# Nanobody swaps against extracellular solute-binding protein family 5

The target is extracellular solute-binding protein family 5 from Aurantimonadaceae.

Target sequence: MVLATVALAGCRTDAAPLAVPVGPAPNAAEVRYIRDTGAAIYRRQGFERTRGFVFAEPGRGFAVCLRAPLRDGRLDHTLLILQRRIEGAVSQVEDDATILRAAADVGPCRNRSDWVPA

Starting nanobody, numbered sequentially along the chain: EVQLVESGGGLVRAGGSLRLSCAASLRDPNIVIGAMGWFRQDPGKEREFVAAIRMIGGSTSYPDSVKGRFTISKDNARNAVYLQMNNLKPEDTAVYYCAVRDLTSREPGRYDYWGQGTQVTVSS

Backbone model:
Amino acid sequence: MVLATVALAGCRTDAAPLAVPVGPAPNAAEVRYIRDTGAAIYRRQGFERTRGFVFAEPGRGFAVCLRAPLRDGRLDHTLLILQRRIEGAVSQVEDDATILRAAADVGPCRNRSDWVPA
Amino acid sequence: EVQLVESGGGLVRAGGSLRLSCAASLRDPNIVIGAMGWFRQDPGKEREFVAAIRMIGGSTSYPDSVKGRFTISKDNARNAVYLQMNNLKPEDTAVYYCAVRDLTSREPGRYDYWGQGTQVTVSS
């Protein structure tokens, strides 16, 4: 009876990276903006984003990665940088995003394991 | 690059209305327009922000000097914005410029493309 059964499936889900420091994550307004922006970029739904910001510093911005499948099975990456956190309505250009898609720019998006549906 | 065409300026009496239009033509299909806005300028003065709308999400922004009188709206299919100006006053006289924020630009926090301007003159 021991741990038996226990454990199994349930316990492994409890191994979520609670011990690993995580950076800040997009709030609900930011998630909505990221999803809408990604839809404009990829002209469709069904793409993924990183769960948290891949970097988050006032001078550098608050960035997530997006990815969507290419026809050959590879994944296209986009680095989306918010210049400021979004607390409510996005109002002026200083609250805008910058998007980068060139291979030289999307290094932060490669080799990640934290993808979620956008 | 982005080419902007403004229209709708002209002469109007105080208290009247005008509707400005601005359409963006994109040469590069990879450009993503994040915001469009209107600015105005009197000779010898700095450009003054008048209105902006995010093309994604649709939020708008206005300074107090025009809030309640001016309304910006958009048409994403045409990459166009419109400025409805009501209850115009002589102090609204200026050249009005349309501007575009290109999200693919590496220079954040500014409008990347500007129109040639359209004159609005409000007579007493």

All structures and binding effects here come from computation, not measurement.

## Round 1: Arg54Asn + Thr104Arg

The Arg54Asn + Thr104Arg variant is predicted to engage the target more strongly than the starting design does, and becomes the baseline. In CDR2, Asn54 keeps arginine's hydrogen bond to target Tyr33 but gives up Val90, Gln92 and a salt bridge with Asp96. Binder Arg101 now pairs with that aspartate, suggesting that one arginine there is enough. In CDR3, either residue at 104 rests against target Ile99.

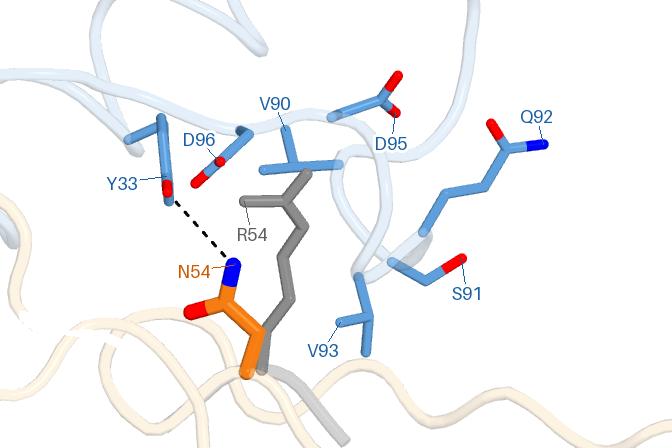
Arg54Asn near target Tyr33, Val90 and Asp96, with the old side chain gray, the new one orange and target residues blue. In every panel, a dashed line is a polar contact in that particular model; some don't hold up in repeat predictions, and the text doesn't count them.

## Round 2: Ile56Thr + Ser61Asn

For Ile56Thr + Ser61Asn, the model expects binding to fall sharply, so the baseline stays. Binder Ile56 lies against target helix residues Tyr33, Asp36 and Thr37, while Ser61 only grazes target Val93. Smaller, polar threonine may cover the helix poorly, but the variant cannot be placed reliably, so its contacts are unknown.

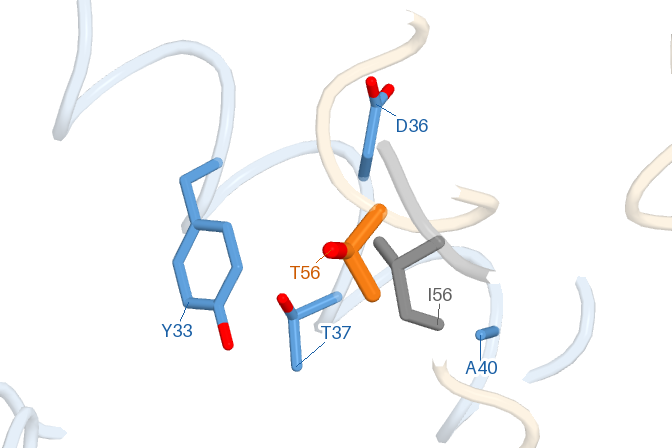
Ile56Thr beside target Tyr33, Asp36, Thr37 and Ala40.

## Round 3: Ala35Pro + Arg104Thr

The binder carrying Ala35Pro + Arg104Thr far outperforms the baseline in predicted binding, and both swaps carry forward. In CDR1, Ala35 has no stable contact, whereas Pro35 nestles against target Gln92, Val93 and Asp96. The restored Thr104 still meets target Ile99, and binder Asn54 moves its hydrogen bond from target Tyr33 to the Val90 backbone. Proline's rigid ring plausibly seats the target loop, although neither swap is tested alone.

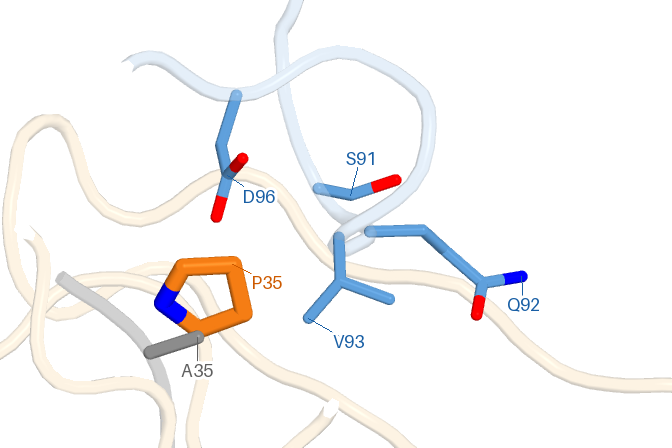
Ala35Pro beside target Gln92, Val93 and Asp96.

## Round 4: Pro35Ala + Leu103Phe

Pro35Ala + Leu103Phe is expected to make the binder far inferior to the baseline, and is dropped. Ala35 meets target Glu94 in place of proline's partners. In CDR3, Phe103 keeps leucine's packing and backbone hydrogen bond with target Ile99 but trades Asp96 for Ala97. The binder shifts, and its Asn54 leaves target Val90. Either the missing proline or the added bulk could be responsible.

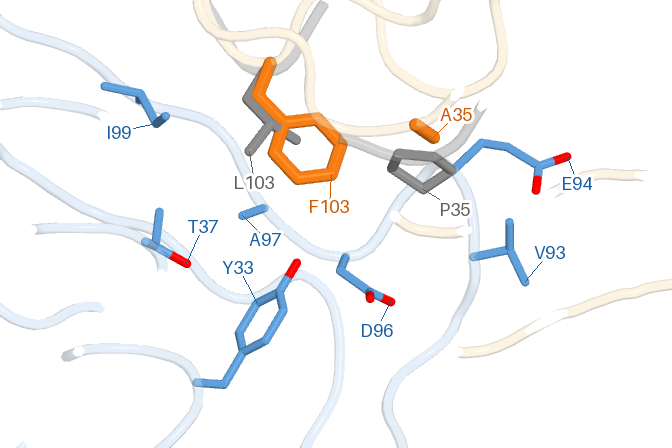
Leu103Phe + Pro35Ala near target Glu94, Asp96, Ala97 and Ile99.

## Round 5: Gly57Val + Ser61Thr

Gly57Val + Ser61Thr produces looser modelled binding than the baseline, which stands. Gly57 only skims target Asp36, while Val57 reaches target Tyr33 and Val90. Thr61 stays against target Gln92 without serine's hydrogen bond, and binder Pro35 and Leu103 both lose target Asp96. The new hydrophobic contacts apparently do not repay the disturbance along the loop.

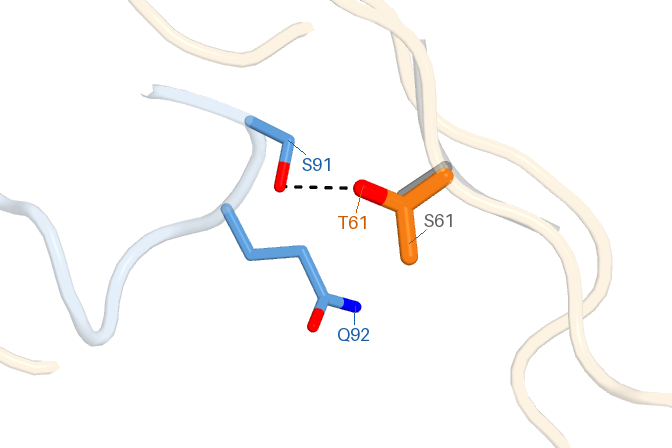
Ser61Thr beside target Ser91 and Gln92.

## Round 6: Asn54Phe + Leu103Tyr

The Asn54Phe + Leu103Tyr variant is predicted to engage the target much less strongly than the baseline does, and is set aside. Phe54 leaves target Val90 for Tyr33 and Asp36. Tyr103 reaches target Thr37 and Ala40 but loses the backbone hydrogen bond with Ile99. The two rings seem to move the binder toward the helix at the expense of its backbone bonds.

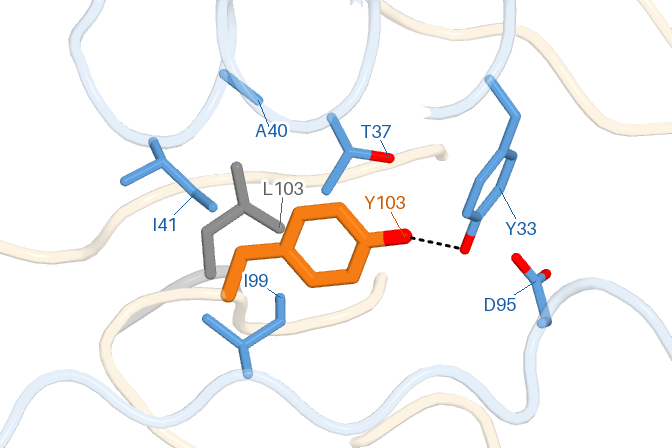
Leu103Tyr near target Thr37, Ala40 and Ile99, with the old binder overlaid on the new pose.

## Round 7: Arg110Gln + Tyr111Asn

For Arg110Gln + Tyr111Asn, the model expects binding to fall far below the baseline, so neither swap is kept. In CDR3, Tyr111 leans on target Val93, which binder Arg110 merely brushes. Neither replacement holds a contact, and binder Arg101 also loses that valine. Asparagine is probably too short and polar to replace the aromatic cover.

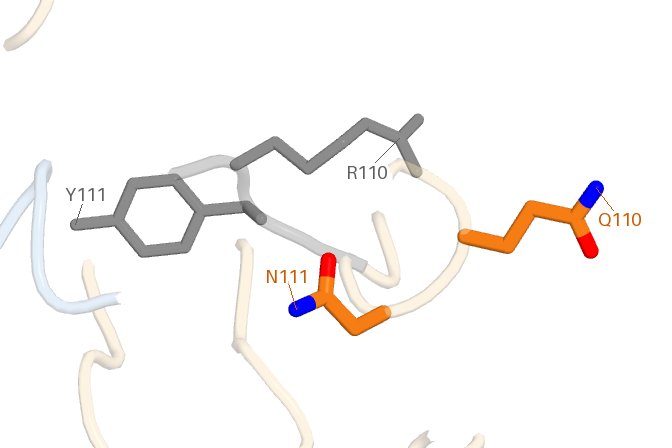
Tyr111Asn + Arg110Gln, with the old binder overlaid on the new pose and no target residue near enough to draw.

## Round 8: Pro35Ala + Tyr111Phe

The binder carrying Pro35Ala + Tyr111Phe greatly underperforms the baseline in predicted binding, and is discarded. Both positions lose target Val93 and only graze Gln92, although binder Phe49 picks up the valine. A second large loss with Ala35 supports a role for proline, but removing the tyrosine hydroxyl may also matter.

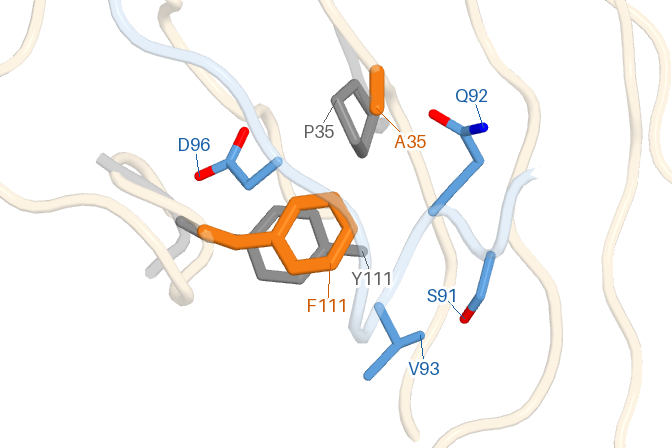
Pro35Ala + Tyr111Phe near target Gln92, Val93 and Asp96.

## Round 9: Pro35Glu + Asn54Tyr

Pro35Glu + Asn54Tyr is expected to make the binder far inferior to the baseline, which remains. No dependable arrangement of the complex emerges. Glutamate may be repelled by target Asp96, which binder Pro35 touches, and tyrosine may be too large for asparagine's place beside target Val90.

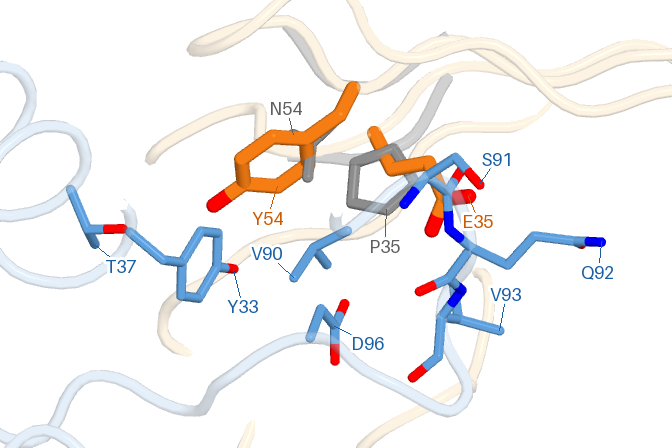
Asn54Tyr + Pro35Glu overlaid on the baseline pose, near target Tyr33, Val90 and Asp96.

## Round 10: Asn54Val + Arg106Gln

Asn54Val + Arg106Gln produces much looser computed binding than the baseline and is not kept. The variant's placement is uncertain, so any explanation rests on chemistry. Valine's side chain cannot hydrogen-bond to the target Val90 backbone. Binder Arg106 lies against target Leu100 and forms a salt bridge with Asp105, which neutral glutamine cannot reproduce.

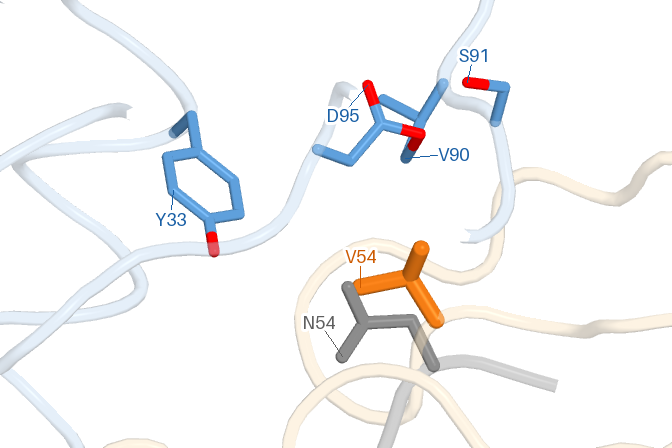
Asn54Val beside target Tyr33, Val90 and Ser91.

## Round 11: Thr60Ser + Arg101Ile

The Thr60Ser + Arg101Ile variant is predicted to engage the target less strongly than the baseline does, and is dropped. Binder Arg101 touches target Val93, forms a salt bridge with Asp96, and hydrogen-bonds to Thr98 and the Ala97 backbone. Ile101 simply rests on target Glu94 and Asp95. Losing the polar network is the likelier cause, since binder position 60 hardly reaches the target either way.

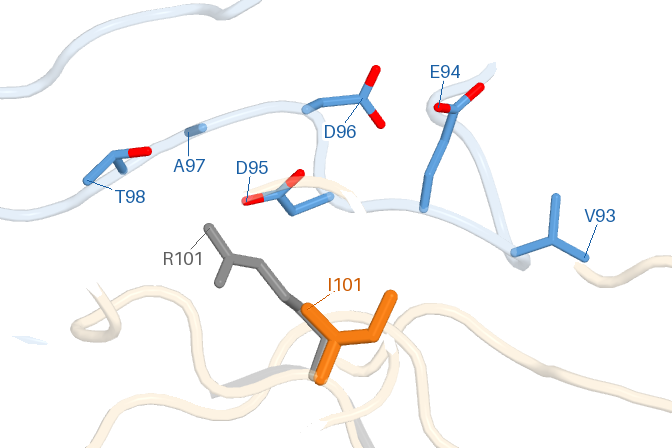
Arg101Ile beside target residues Val93 through Thr98.

## Round 12: Arg101Lys + Ser105Asn

For Arg101Lys + Ser105Asn, the model expects binding to fall steeply, leaving the baseline in place. Lys101 touches target Asp96 but makes neither arginine's salt bridge nor its hydrogen bonds. Binder position 105 skims target Thr98 before and after. Positive charge alone seems insufficient, perhaps because arginine's branched tip can reach several partners at once.

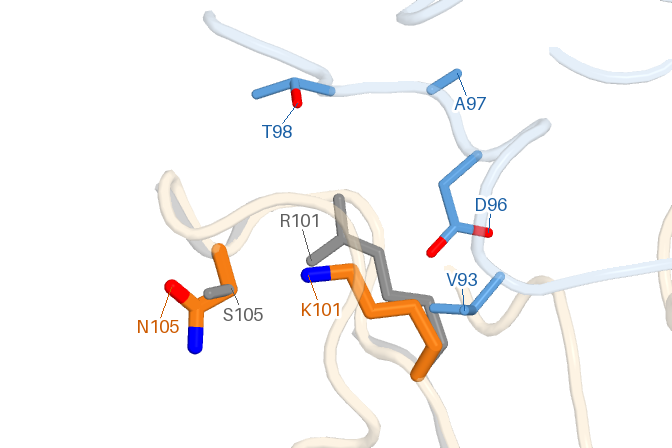
Arg101Lys + Ser105Asn near target Asp96, Ala97 and Thr98.

## Round 13: Ala52Leu + Asn54Leu

The binder carrying Ala52Leu + Asn54Leu falls far short of the baseline in predicted binding, and is set aside. Leu52, like alanine, makes only glancing contact. Leu54 loses both the hydrogen bond and the packing with target Val90, while binder Pro35 and Ser61 stop packing against target Gln92. Added hydrophobic bulk seems a poor match for this loop's polar backbone.

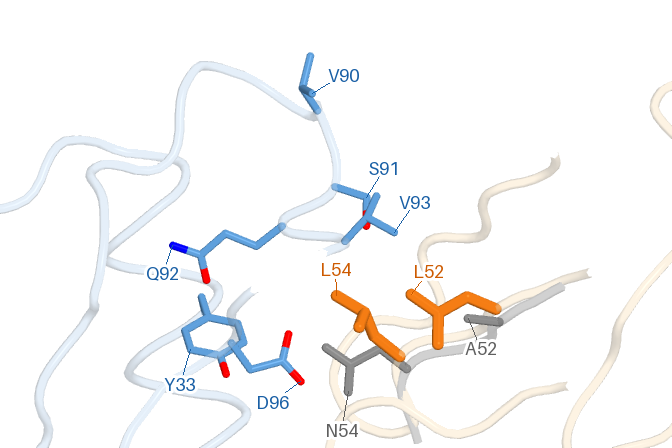
Asn54Leu + Ala52Leu near target Val90, Ser91, Gln92 and Val93.

## Round 14: Ser61Asn + Leu103Val

Ser61Asn + Leu103Val is expected to make the binder far inferior to the baseline, so neither swap stays. Asn61 touches target Gln92 without serine's hydrogen bond. Shorter Val103 keeps its contacts with target Ile99 but no longer reaches Asp96, and binder Val32 loses target Ile99. These modest changes only partly explain so large a drop.

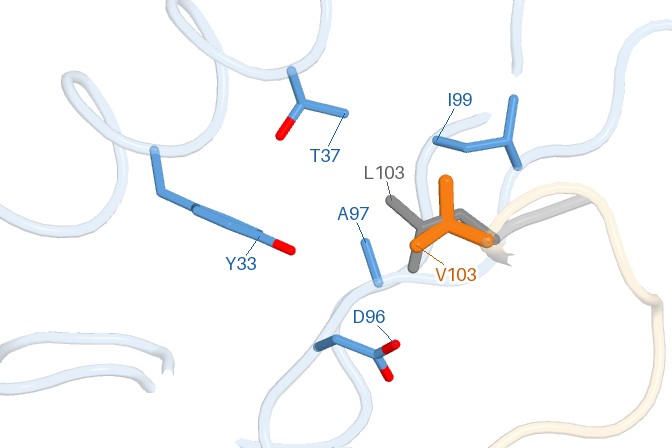
Leu103Val beside target Asp96, Ala97 and Ile99.

## Round 15: Ser61Lys + Arg110Leu

Ser61Lys + Arg110Leu produces looser modelled binding than the baseline, which stands. Lys61 leaves target Gln92 for Val93 and a salt bridge with Glu94, while Leu110 finds no lasting partner. Binder Pro35 loses target Gln92 and Asp96, and binder Asn54 loses its bond to the Val90 backbone. The new charge pair apparently cannot offset the altered loop fit.

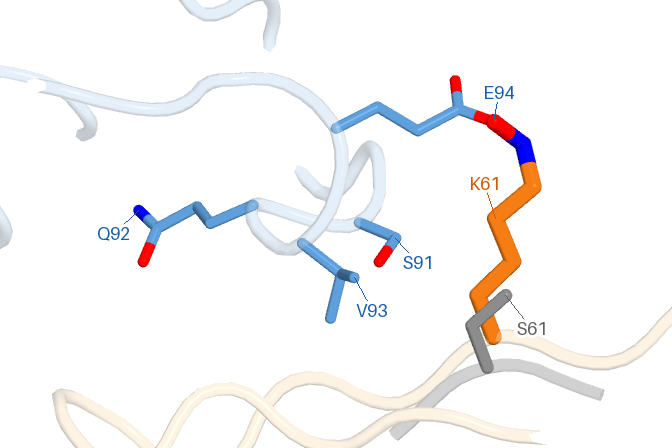
Ser61Lys beside target Gln92, Val93 and Glu94.

## Round 16: Ile56His + Arg101His

The Ile56His + Arg101His variant is predicted to engage the target much less strongly than the baseline does, and is discarded. His56 keeps target Asp36 and Ala40 but loses Thr37. His101 hydrogen-bonds to target Asp96 in place of the salt bridge and loses the bonds to Ala97 and Thr98. Shorter and mostly neutral, histidine is probably a weak substitute for arginine.

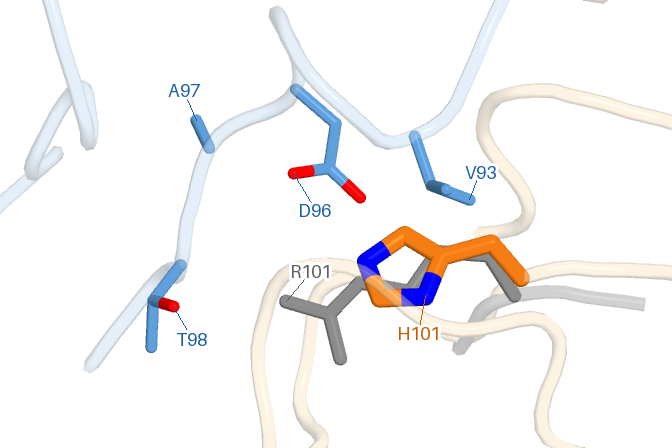
Arg101His beside target Val93, Asp96, Ala97 and Thr98.

## Round 17: Pro29Met + Leu103Phe

For Pro29Met + Leu103Phe, the model expects binding to fall, and the baseline stays. Binder position 29 keeps its backbone hydrogen bond to target Arg43. Phe103 retains leucine's contacts and adds target Ala97, yet binder Pro35 loses target Gln92 and Asp96, and Asn54 loses its bond to target Val90. As in round 4, the larger ring may unsettle neighboring contacts.

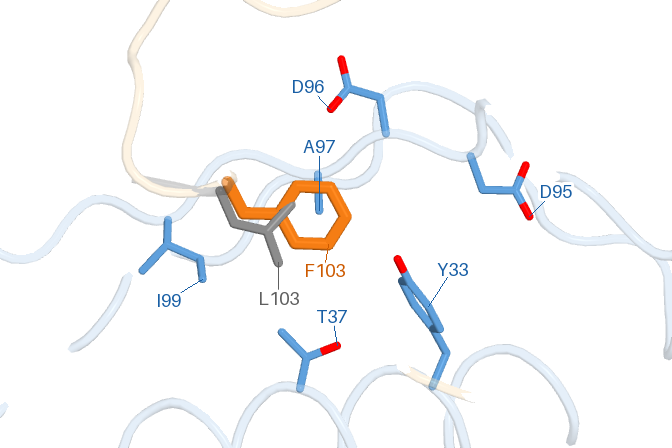
Leu103Phe near target Tyr33, Asp96, Ala97 and Ile99.

## The best design

The round 3 design is the best overall. It differs from the start by Ala35Pro + Arg54Asn, is predicted to bind far better, and has a confidently modelled interface.

Final sequence: EVQLVESGGGLVRAGGSLRLSCAASLRDPNIVIGPMGWFRQDPGKEREFVAAINMIGGSTSYPDSVKGRFTISKDNARNAVYLQMNNLKPEDTAVYYCAVRDLTSREPGRYDYWGQGTQVTVSS

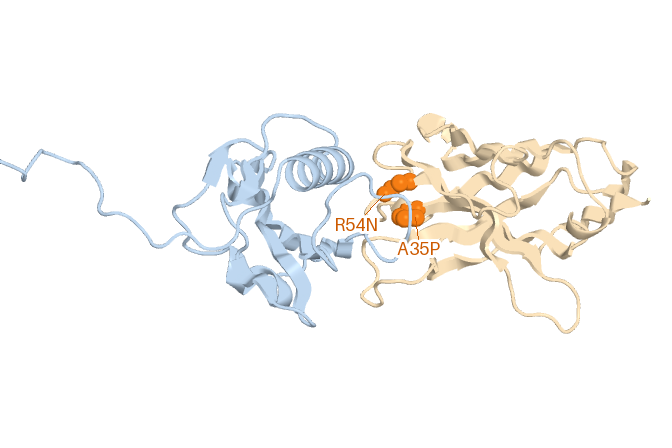
The final complex, with the target pale blue, the binder pale orange, and binder Pro35 and Asn54 as orange spheres.

## What this target wants

The predictions favor a close fit along the target's loop and strand from Val90 to Leu100. On the loop, that means rigid Pro35 against target Gln92, Val93 and Asp96, with aromatic Tyr111 also covering the valine. Small polar side chains supply hydrogen bonds, Asn54 to the target Val90 backbone and Ser61 to target Gln92.

Toward the strand, they favor Arg101 for its network with target Asp96, Ala97 and Thr98, mid-sized Leu103 pairing backbones with target Ile99, and Arg106 opposite target Asp105. The binder's aliphatic Ile56 and Val32 cover the neighboring helix.

The predictions disfavor designs that remove binder Pro35, replace Arg101, put hydrophobic or aromatic residues at 54, make 56 polar, enlarge 61 or resize 103. New contacts do not help in these rounds when they come with a poorer fit of binder Pro35 and Asn54 to the loop. Because swaps come in pairs, each preference at a single position remains an inference.